# Fitting an antibody to the surface loops of RlpA

A loop glutamate stood out in this site, with hydrogen-bonding side chains and aromatic rings from the antibody gathered around it. The target was the probable endolytic peptidoglycan transglycosylase RlpA from a Marinimicrobia bacterium, possibly a single domain of it. All structures and binding effects here were computed, not measured in a lab.

Target sequence: MVYKGISSYYGPKFHGKLTANGEIFDMYGVTAAHKEFPFNTVTRVTNENNGKSLIIRINDRGPYVGDRILDCSFGAAKKLGFVSEGTAPVKIEILEWGDGEYMHHD

Starting Fv (VH and VL): VH: EVQLVESGGGLVQPGGSLRLSCAASGFTISDYSMNWVRQAPGKGLEWVSYIFADSGITYYADSVKGRFTISRDNAKNSLYLQMNSLRAEDTAVYYCARNPFDFSTMTMNWDSGYWGQGTLVTVSS VL: DIVMTQSPLSLPVTPGEPASISCRSSQSLLNLSGDNALDWYLQKPGQSPQLLIYLASNRASGVPDRFSGSGSGTDFTLKISRVEAEDVGVYYCMQHLRGYTFGQGTRLEIK

A model of the two together, with the target as the first chain:
């Protein structure tokens, strides 16, 4: 299954805070927030502006406001090459749906 | 117009089984995650079960885990709750409810009124 | 598990007067994107619940502007600036950050 839309990233002020599934957020890790995907869903995210791809695990919820479909860690945005732009058009491929369990840790 | 209509409630003895149905219209049920929520007579709301928009992932409240099974039939645009080993404390009005996220558009739909009217299940000897 | 606690549980109100309902969560409901995963529902007598406020402060479609939601993190408030007879019912807060948990409900009645 493939989804397309705009991704942003959340910044360093959230480093060390809990994600929605109860993990400690590591801004240098490779994780993202989605409005509804089960926690621990594994995705391949491609920045459509530059063709860079990254495997990203969903461990958080949102963004609920605006039209963005994904809000990734700073580390993920850096590897996808869109930190300076702030946002990027992305393609999201589902590699494996997560188990949907809360309180999961990697 | 979005509508959810529950059916299949009734009187059943403890230890019995019952299958609830929720017919959806005005939207494609597989585009949304779906829930069952119950309300015992004179009591508050209690979430019971959830099924993810694709039909593979389910989740249950501890009070019903192992006894209840949520499922979906996309061809009939319907949600189901199979209830086994029923107990008196399962007596409630059961509502189906749609989550606001639309997987076909990847957007939130925060309109009000995405609950059915409910169906009463009474577990009594 | 996230526990949701409402107060008061019973709220008699004189028509035309304001009303305020509190909801407290055992854990912060503020997600890292800056949204509070807290909704308010109204269940009128004999009806199913209907969404009133989403994400702490946004009115659902068709909800009068006398209803407002506020708060962040663990403490949330629903206010009705001037209570009308049609506002009678039970008000529930619900968290959806991690699973779904309802508060106990606040029964609003005209006295």
């Amino acid at each position: 299954m493939v989804y397309k839309g705009i991704s942003s990233y959340y910044g360093p002020k959230f480093h060390g805070k809990l994600t929605a599934n109860g993990e400690i957020f590591d801004m240098y890790g490779v994780t993202a927030a989605h409005k509804e995907f089960p926690f621990n869903t594994v995705t391949r995210v491609t920045n459509e502006n530059n063709g860079k791809s990254l495997i990203i695990r969903i461990n958080d919820r949102g963004p609920y406001v605006g039209d963005r479909i994904l809000d990734c860690s700073f580390g993920a945005a850096k590897k996808l090459g869109f930190v300076s732009e702030g946002t990027a058009p992305v393609k999201i491929e589902i590699l494996e749906w997560g188990d949907g369990e809360y309180m999961h840790h990697d | 117009e979005v509508q959810l209509v529950e059916s299949g409630g009734g009187l059943v003895q403890p230890g019995g089984s019952l299958r609830l149905s929720c017919a959806a219209s005005g939207f494609t049920i597989s585009d949304y995650s779906m829930n069952w929520v119950r309300q015992a007579p004179g009591k508050g709301l209690e979430w019971v079960s959830y099924i993810f928009a694709d039909s593979g992932i389910t989740y249950y409240a501890d009070s019903v885990k192992g006894r209840f099974t949520i499922s979906r039939d996309n061809a009939k645009n319907s949600l189901y709750l199979q209830m086994n080993s029923l107990r008196a404390e399962d007596t409630a009005v059961y509502y189906c409810a749609r989550n606001p996220f639309d997987f076909s558009t990847m957007t939130m739909n925060w309109d009000s009124g995405y609950w059915g009217q409910g169906t009463l299940v009474t577990v009594s000897s | 598990d996230i526990v949701m606690t409402q107060s008061p549980l019973s709220l008699p109100v004189t028509p035309g007067e304001p009303a305020s309902i509190s909801c407290r969560s055992s854990q912060s409901l503020l997600n890292l994107s800056g949204d509070n995963a807290l909704d308010w529902y109204l269940q009128k007598p004999g009806q199913s619940p209907q969404l009133l406020i989403y994400l702490a402060s946004n009115r659902a479609s068709g909800v009068p502007d006398r209803f407002s939601g506020s708060g962040s993190g663990t403490d949330f408030t629903l206010k009705i600036s001037r209570v009308e007879a049609e506002d009678v019912g039970v008000y529930y807060c619900m968290q959806h950050l991690r699973g779904y948990t309802f508060g106990q409900g606040t029964r609003l009645e005209i006295k």

Numbering is sequential along each chain, and residues without a VH or VL label belong to the target. Initially, VH surrounded Glu36, while VL covered Tyr64 and a patch around Phe14. Each candidate was built on and compared with the best design so far.

## Around Glu36 and Tyr102

With VH Phe101 to Asp and VL Arg98 to Trp, the predicted complex seemed far more loosely bound. The phenylalanine had rested against His34, Lys35 and Glu36, and the arginine had hydrogen-bonded to the Ala20 backbone. No reliable pose emerged. A carboxylate beside Glu36 was a plausible liability, but the two effects could not be separated.

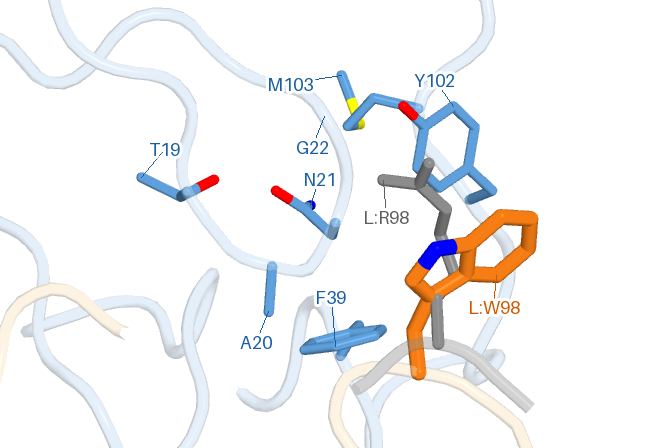
VL Arg98 to Trp, with the old side chain gray, the new one orange, and target residues including Ala20 and Tyr102 blue. In every panel, a dashed line is a polar contact in that particular model; some don't hold up in repeat predictions, and the text doesn't count them.

VH Tyr59 to Ile was expected to strengthen the complex, and it was carried forward. The tyrosine had grazed Glu101 and Tyr102, and isoleucine only brushed Gly100, so local contacts explained little. The benefit may have been indirect, since VL Asp1 gained a hydrogen bond to His104 and VL Arg98 reached the Thr19 backbone.

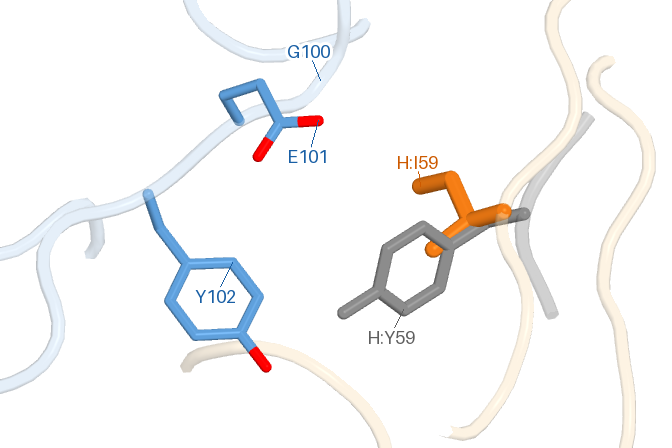
VH Tyr59 to Ile beside Gly100, Glu101 and Tyr102.

VH Ser33 to Thr was predicted to leave binding about unchanged, so serine stayed. Either hydroxyl could hydrogen-bond to Glu36. The extra methyl group was apparently tolerated, although VH Tyr50 lost its own bond to that glutamate.

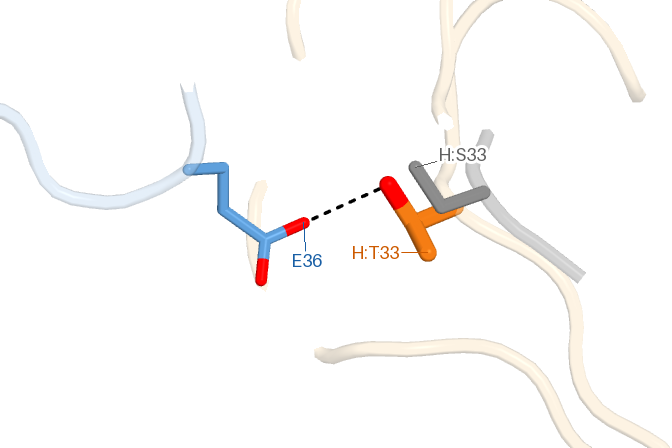
VH Ser33 to Thr beside Glu36.

## CDR-L1 against Tyr64 and Asp71

VL Asp35 to Thr was a computed loss for binding. Aspartate had lain against Tyr64 and hydrogen-bonded to its backbone, whereas threonine hardly reached Tyr64 or Val65. VL Asn31 also lost its bond to the Arg61 backbone, suggesting that the aspartate helped seat the loop.

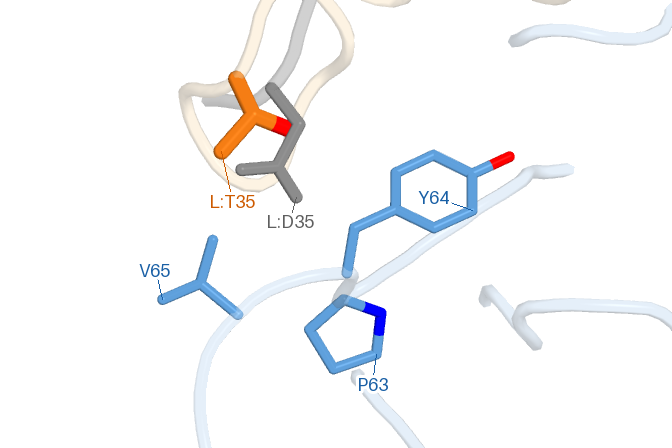
VL Asp35 to Thr near Pro63, Tyr64 and Val65.

With VL Ser33 to Arg, the modelled complex seemed more loosely bound. Serine's hydrogen bond to Asp71 became a salt bridge, and arginine added packing against Tyr10. However, it brought positive charge close to Arg68, and VL Asn31 let go of Arg61. Repulsion and bulk probably outweighed the new ion pair.

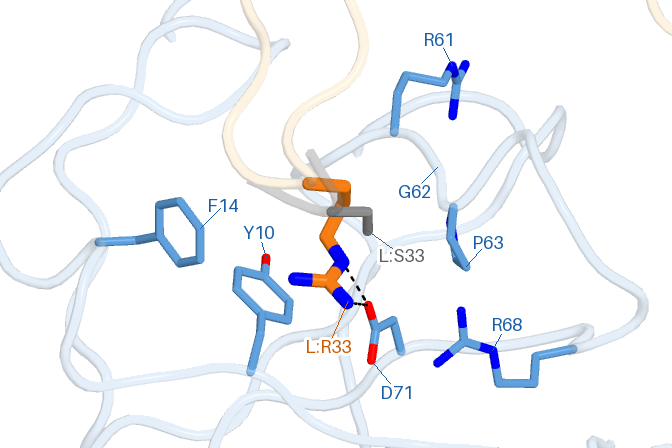
VL Ser33 to Arg among Tyr10, Pro63, Arg68 and Asp71.

## The VH loops and the neighbouring VL surface

VH Asn99 to Asp was expected to weaken the complex. The asparagine amide had hydrogen-bonded to Glu36. Aspartate had nearly the same shape but put a negative charge where the donor had been, which likely repelled the glutamate.

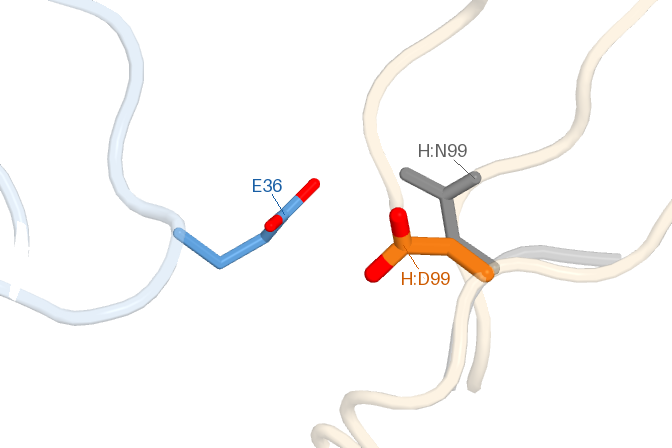
VH Asn99 to Asp beside Glu36.

Together, VH Ile57 to Val and VH Ile59 to Tyr were predicted to weaken binding. The first shifted faint contacts from Gly98 and Asp99 toward Pro38 and Trp97, while the second still only skimmed Gly100. These contacts explained little, though undoing the earlier favourable replacement probably contributed.

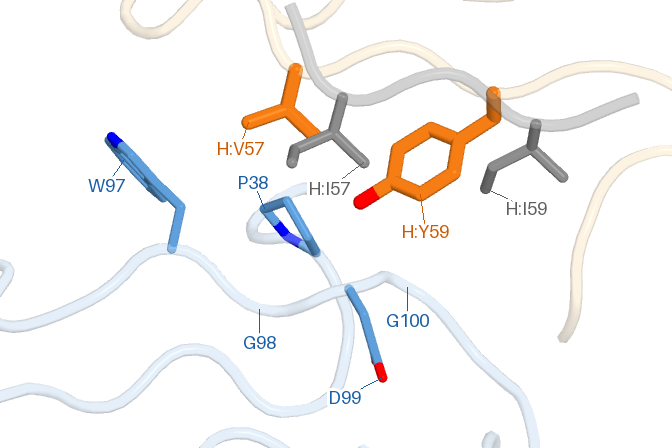
VH Ile57 to Val and VH Ile59 to Tyr near Pro38, Trp97 and Gly100.

VH Phe101 to Trp with VL Ser33 to Asn was a large predicted loss for binding. The complex could not be placed with confidence, leaving the new contacts unknown. Both side chains grew, so crowding near Glu36, Asp71 or both was possible.

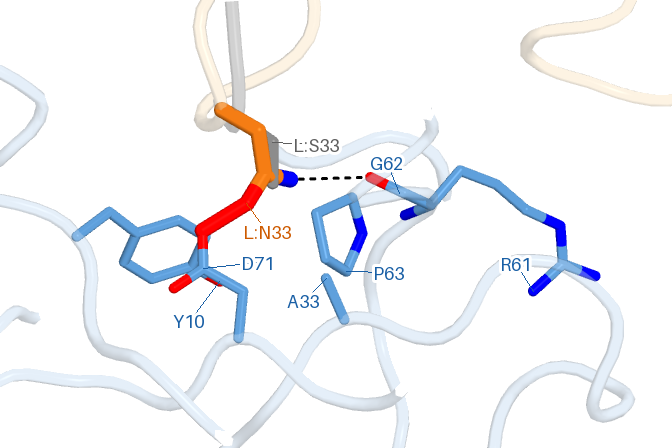
VL Ser33 to Asn near Tyr10, Pro63 and Asp71.

With VH Trp110 to Gln and VL Arg98 to Trp, the computed complex seemed looser. Glutamine gave up a marginal contact with Tyr64. The new VL tryptophan only grazed Tyr102 and lacked arginine's hydrogen bonds to the Thr19 and Ala20 backbone. That looked the likelier cost, although neither replacement was tried alone.

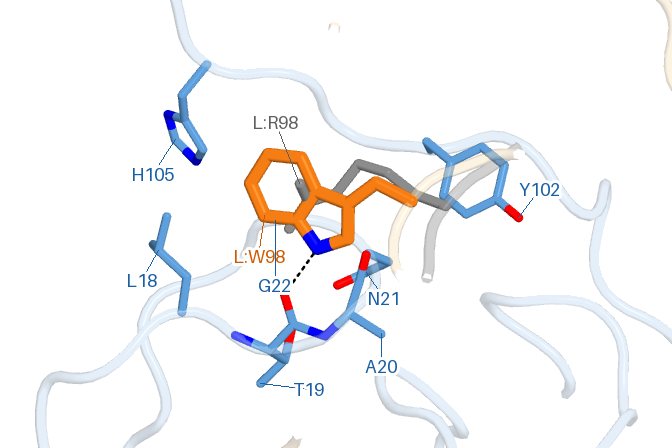
VL Arg98 to Trp near Thr19, Ala20 and Tyr102.

VL Asn31 to Tyr plus VL Tyr100 to Trp was expected to weaken the complex. The new tyrosine lay against Arg61 and hydrogen-bonded to Tyr64, but the Arg61 backbone bond disappeared, as did the bond from VL Ser33 to Asp71. The larger ring may have displaced the loop. Neither residue at VL position 100 held a lasting contact.

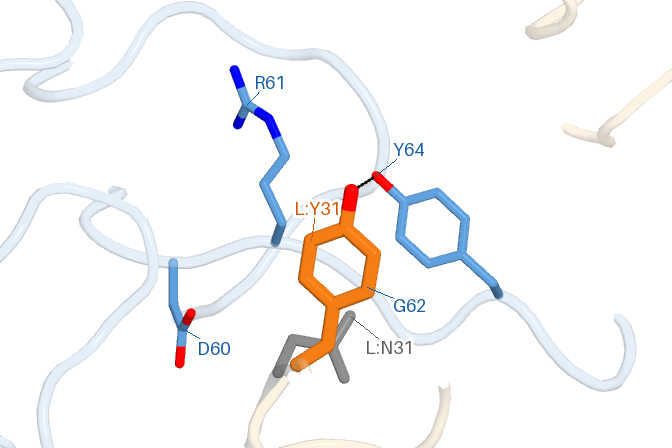
VL Asn31 to Tyr beside Arg61 and Tyr64.

## From Tyr3 across to Tyr64

VH Met106 to Gln was predicted to strengthen binding and was kept. Methionine had leaned on Tyr3 and Phe37. Glutamine packed against Tyr3 and Ile69 and hydrogen-bonded to His34, suggesting that this spot suited a similarly long side chain with a polar tip.

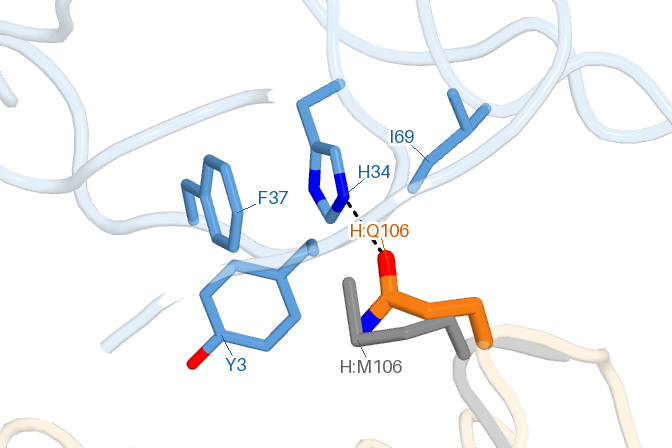
VH Met106 to Gln among Tyr3, His34, Phe37 and Ile69.

VH Ser33 to Ile with VL Asp35 to Tyr was a large computed loss. Isoleucine still touched Glu36, and tyrosine covered Tyr64 and Val65, but neither preserved its predecessor's hydrogen bond. VH Tyr50 also lost its bond to Glu36. Packing apparently could not compensate for leaving polar groups without partners.

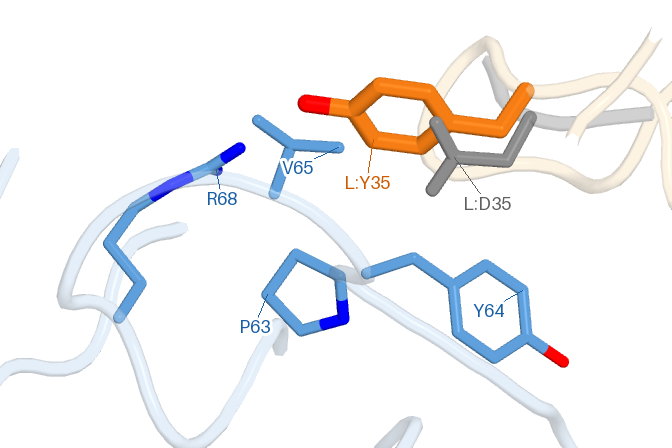
VL Asp35 to Tyr near Tyr64, Val65 and Arg68.

With VH Tyr50 to Asn and VH Phe101 to Tyr, the modelled complex seemed more tightly bound, and both were retained. Asparagine gave up the bond to Glu36, while the new tyrosine kept phenylalanine's contacts with His34, Lys35 and Glu36. Elsewhere, VH Ile57 settled against Trp97, and VH Gln106 switched its hydrogen bond from His34 to the Lys4 backbone. A shift in fit may have helped, but neither replacement could be credited alone.

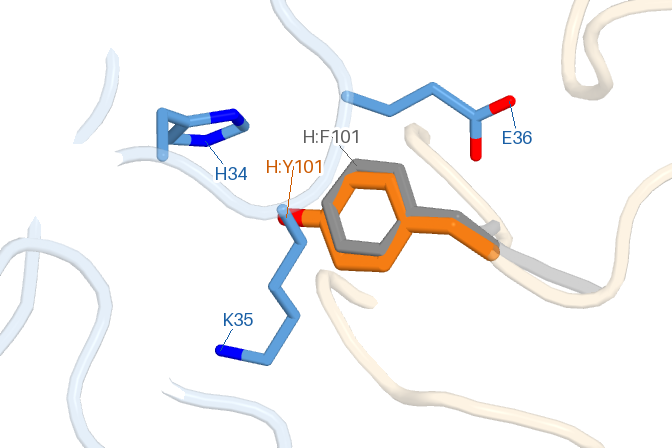
VH Phe101 to Tyr beside His34, Lys35 and Glu36.

## The target's C-terminal stretch and Pro38

VL Gly99 to Phe was expected to weaken the complex. The ring packed against Tyr102, which glycine had scarcely reached. However, VL Asp1 traded its hydrogen bonds with His104 and His105 for bonding to Tyr102, so the added bulk may have disturbed the target's tail.

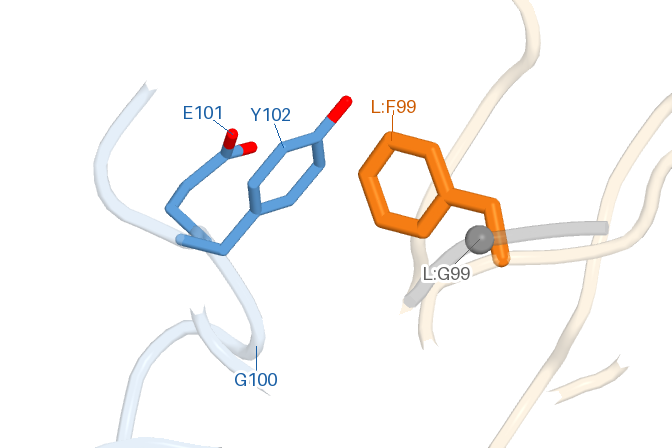
VL Gly99 to Phe near Gly100, Glu101 and Tyr102.

VH Phe52 to Ile with VL Tyr100 to Phe was predicted to weaken binding. Isoleucine kept the contact with Pro38, while the VL ring lost its faint touch on Glu36. VH Ile57 also came off Asp99. The smaller side chain or the missing hydroxyl could have mattered, and the contacts did not settle which.

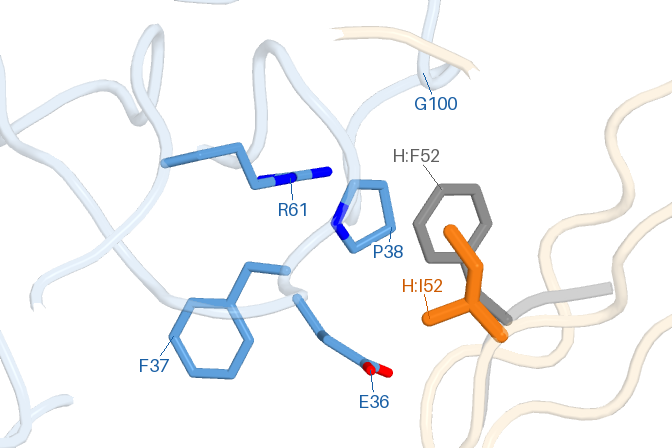
VH Phe52 to Ile near Glu36, Phe37 and Pro38.

VH Asp54 to Lys with VH Phe103 to Leu was a predicted gain for binding, and both were carried forward. Aspartate had touched Met1 and Trp97 and hydrogen-bonded to Tyr3, whereas lysine made only glancing contacts. Leucine kept the packing against Glu36 and Phe37 and added Tyr3. Glu36 gained a bond to the VH Ala53 backbone and lost its bond to VH Asn99, suggesting that the pair reseated the loops.

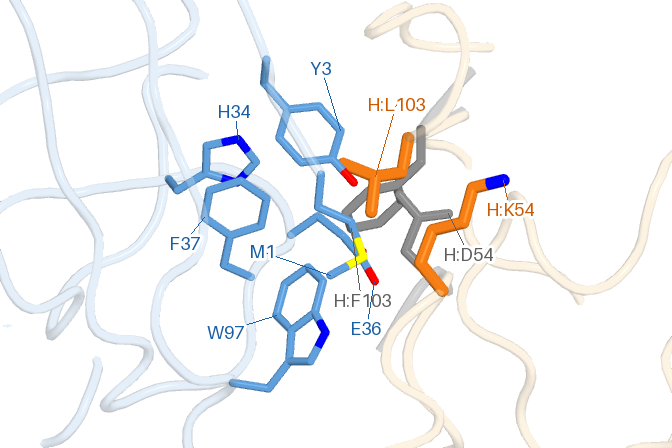
VH Asp54 to Lys and VH Phe103 to Leu near Tyr3, Glu36, Phe37 and Trp97.

With VH Phe52 to Thr and VL Leu55 to Tyr, the predicted complex seemed far more loosely bound. The positions still touched Pro38 and Tyr64, respectively, but VH Ile57 left Trp97 and VH Ile59 left Gly100. Losing the VH ring may have unsettled CDR-H2, though the contacts hardly explained so large a drop.

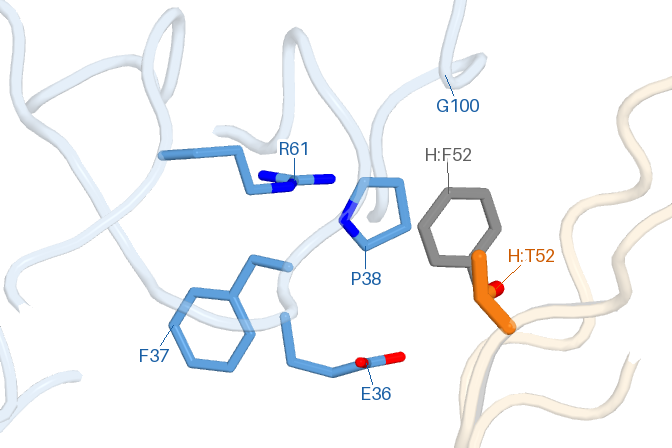
VH Phe52 to Thr near Glu36, Pro38 and Gly100.

## What this surface asks of a binder

The best design overall carried Asn50, Lys54, Ile59, Tyr101, Leu103 and Gln106 in VH, with VL unchanged. It was predicted to bind far better than the start, through a confidently modelled interface.

Final Fv: VH: EVQLVESGGGLVQPGGSLRLSCAASGFTISDYSMNWVRQAPGKGLEWVSNIFAKSGITIYADSVKGRFTISRDNAKNSLYLQMNSLRAEDTAVYYCARNPYDLSTQTMNWDSGYWGQGTLVTVSS VL: DIVMTQSPLSLPVTPGEPASISCRSSQSLLNLSGDNALDWYLQKPGQSPQLLIYLASNRASGVPDRFSGSGSGTDFTLKISRVEAEDVGVYYCMQHLRGYTFGQGTRLEIK

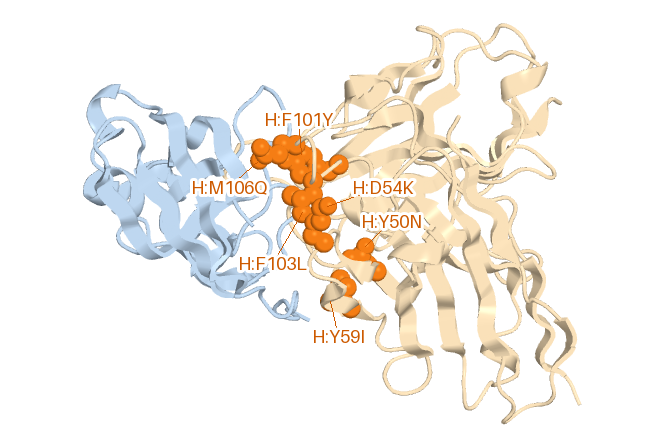
The final complex, with the target pale blue, the binder pale orange and the replaced side chains as orange spheres.

In VH, the predictions favoured a small hydroxyl residue at position 33 facing Glu36, a single aromatic ring at 101 and a hydrophobic side chain at 103. They also favoured isoleucine at VH 59 and a polar-tipped glutamine at VH 106. VH Phe52 against Pro38 looked worth keeping, although the evidence at VH 52, 101 and 103 came only from paired replacements.

In VL, they favoured compact polar residues at 31, 33 and 35, bonding to Arg61, Asp71 and Tyr64, and probably arginine at 98 for the Thr19 and Ala20 backbone. VL Leu32 covered Tyr10, Phe14 and Phe25 but was never varied. The predictions argued against negative charge beside Glu36, positive charge beside Arg68, and bulky side chains that added packing at the expense of existing hydrogen bonds.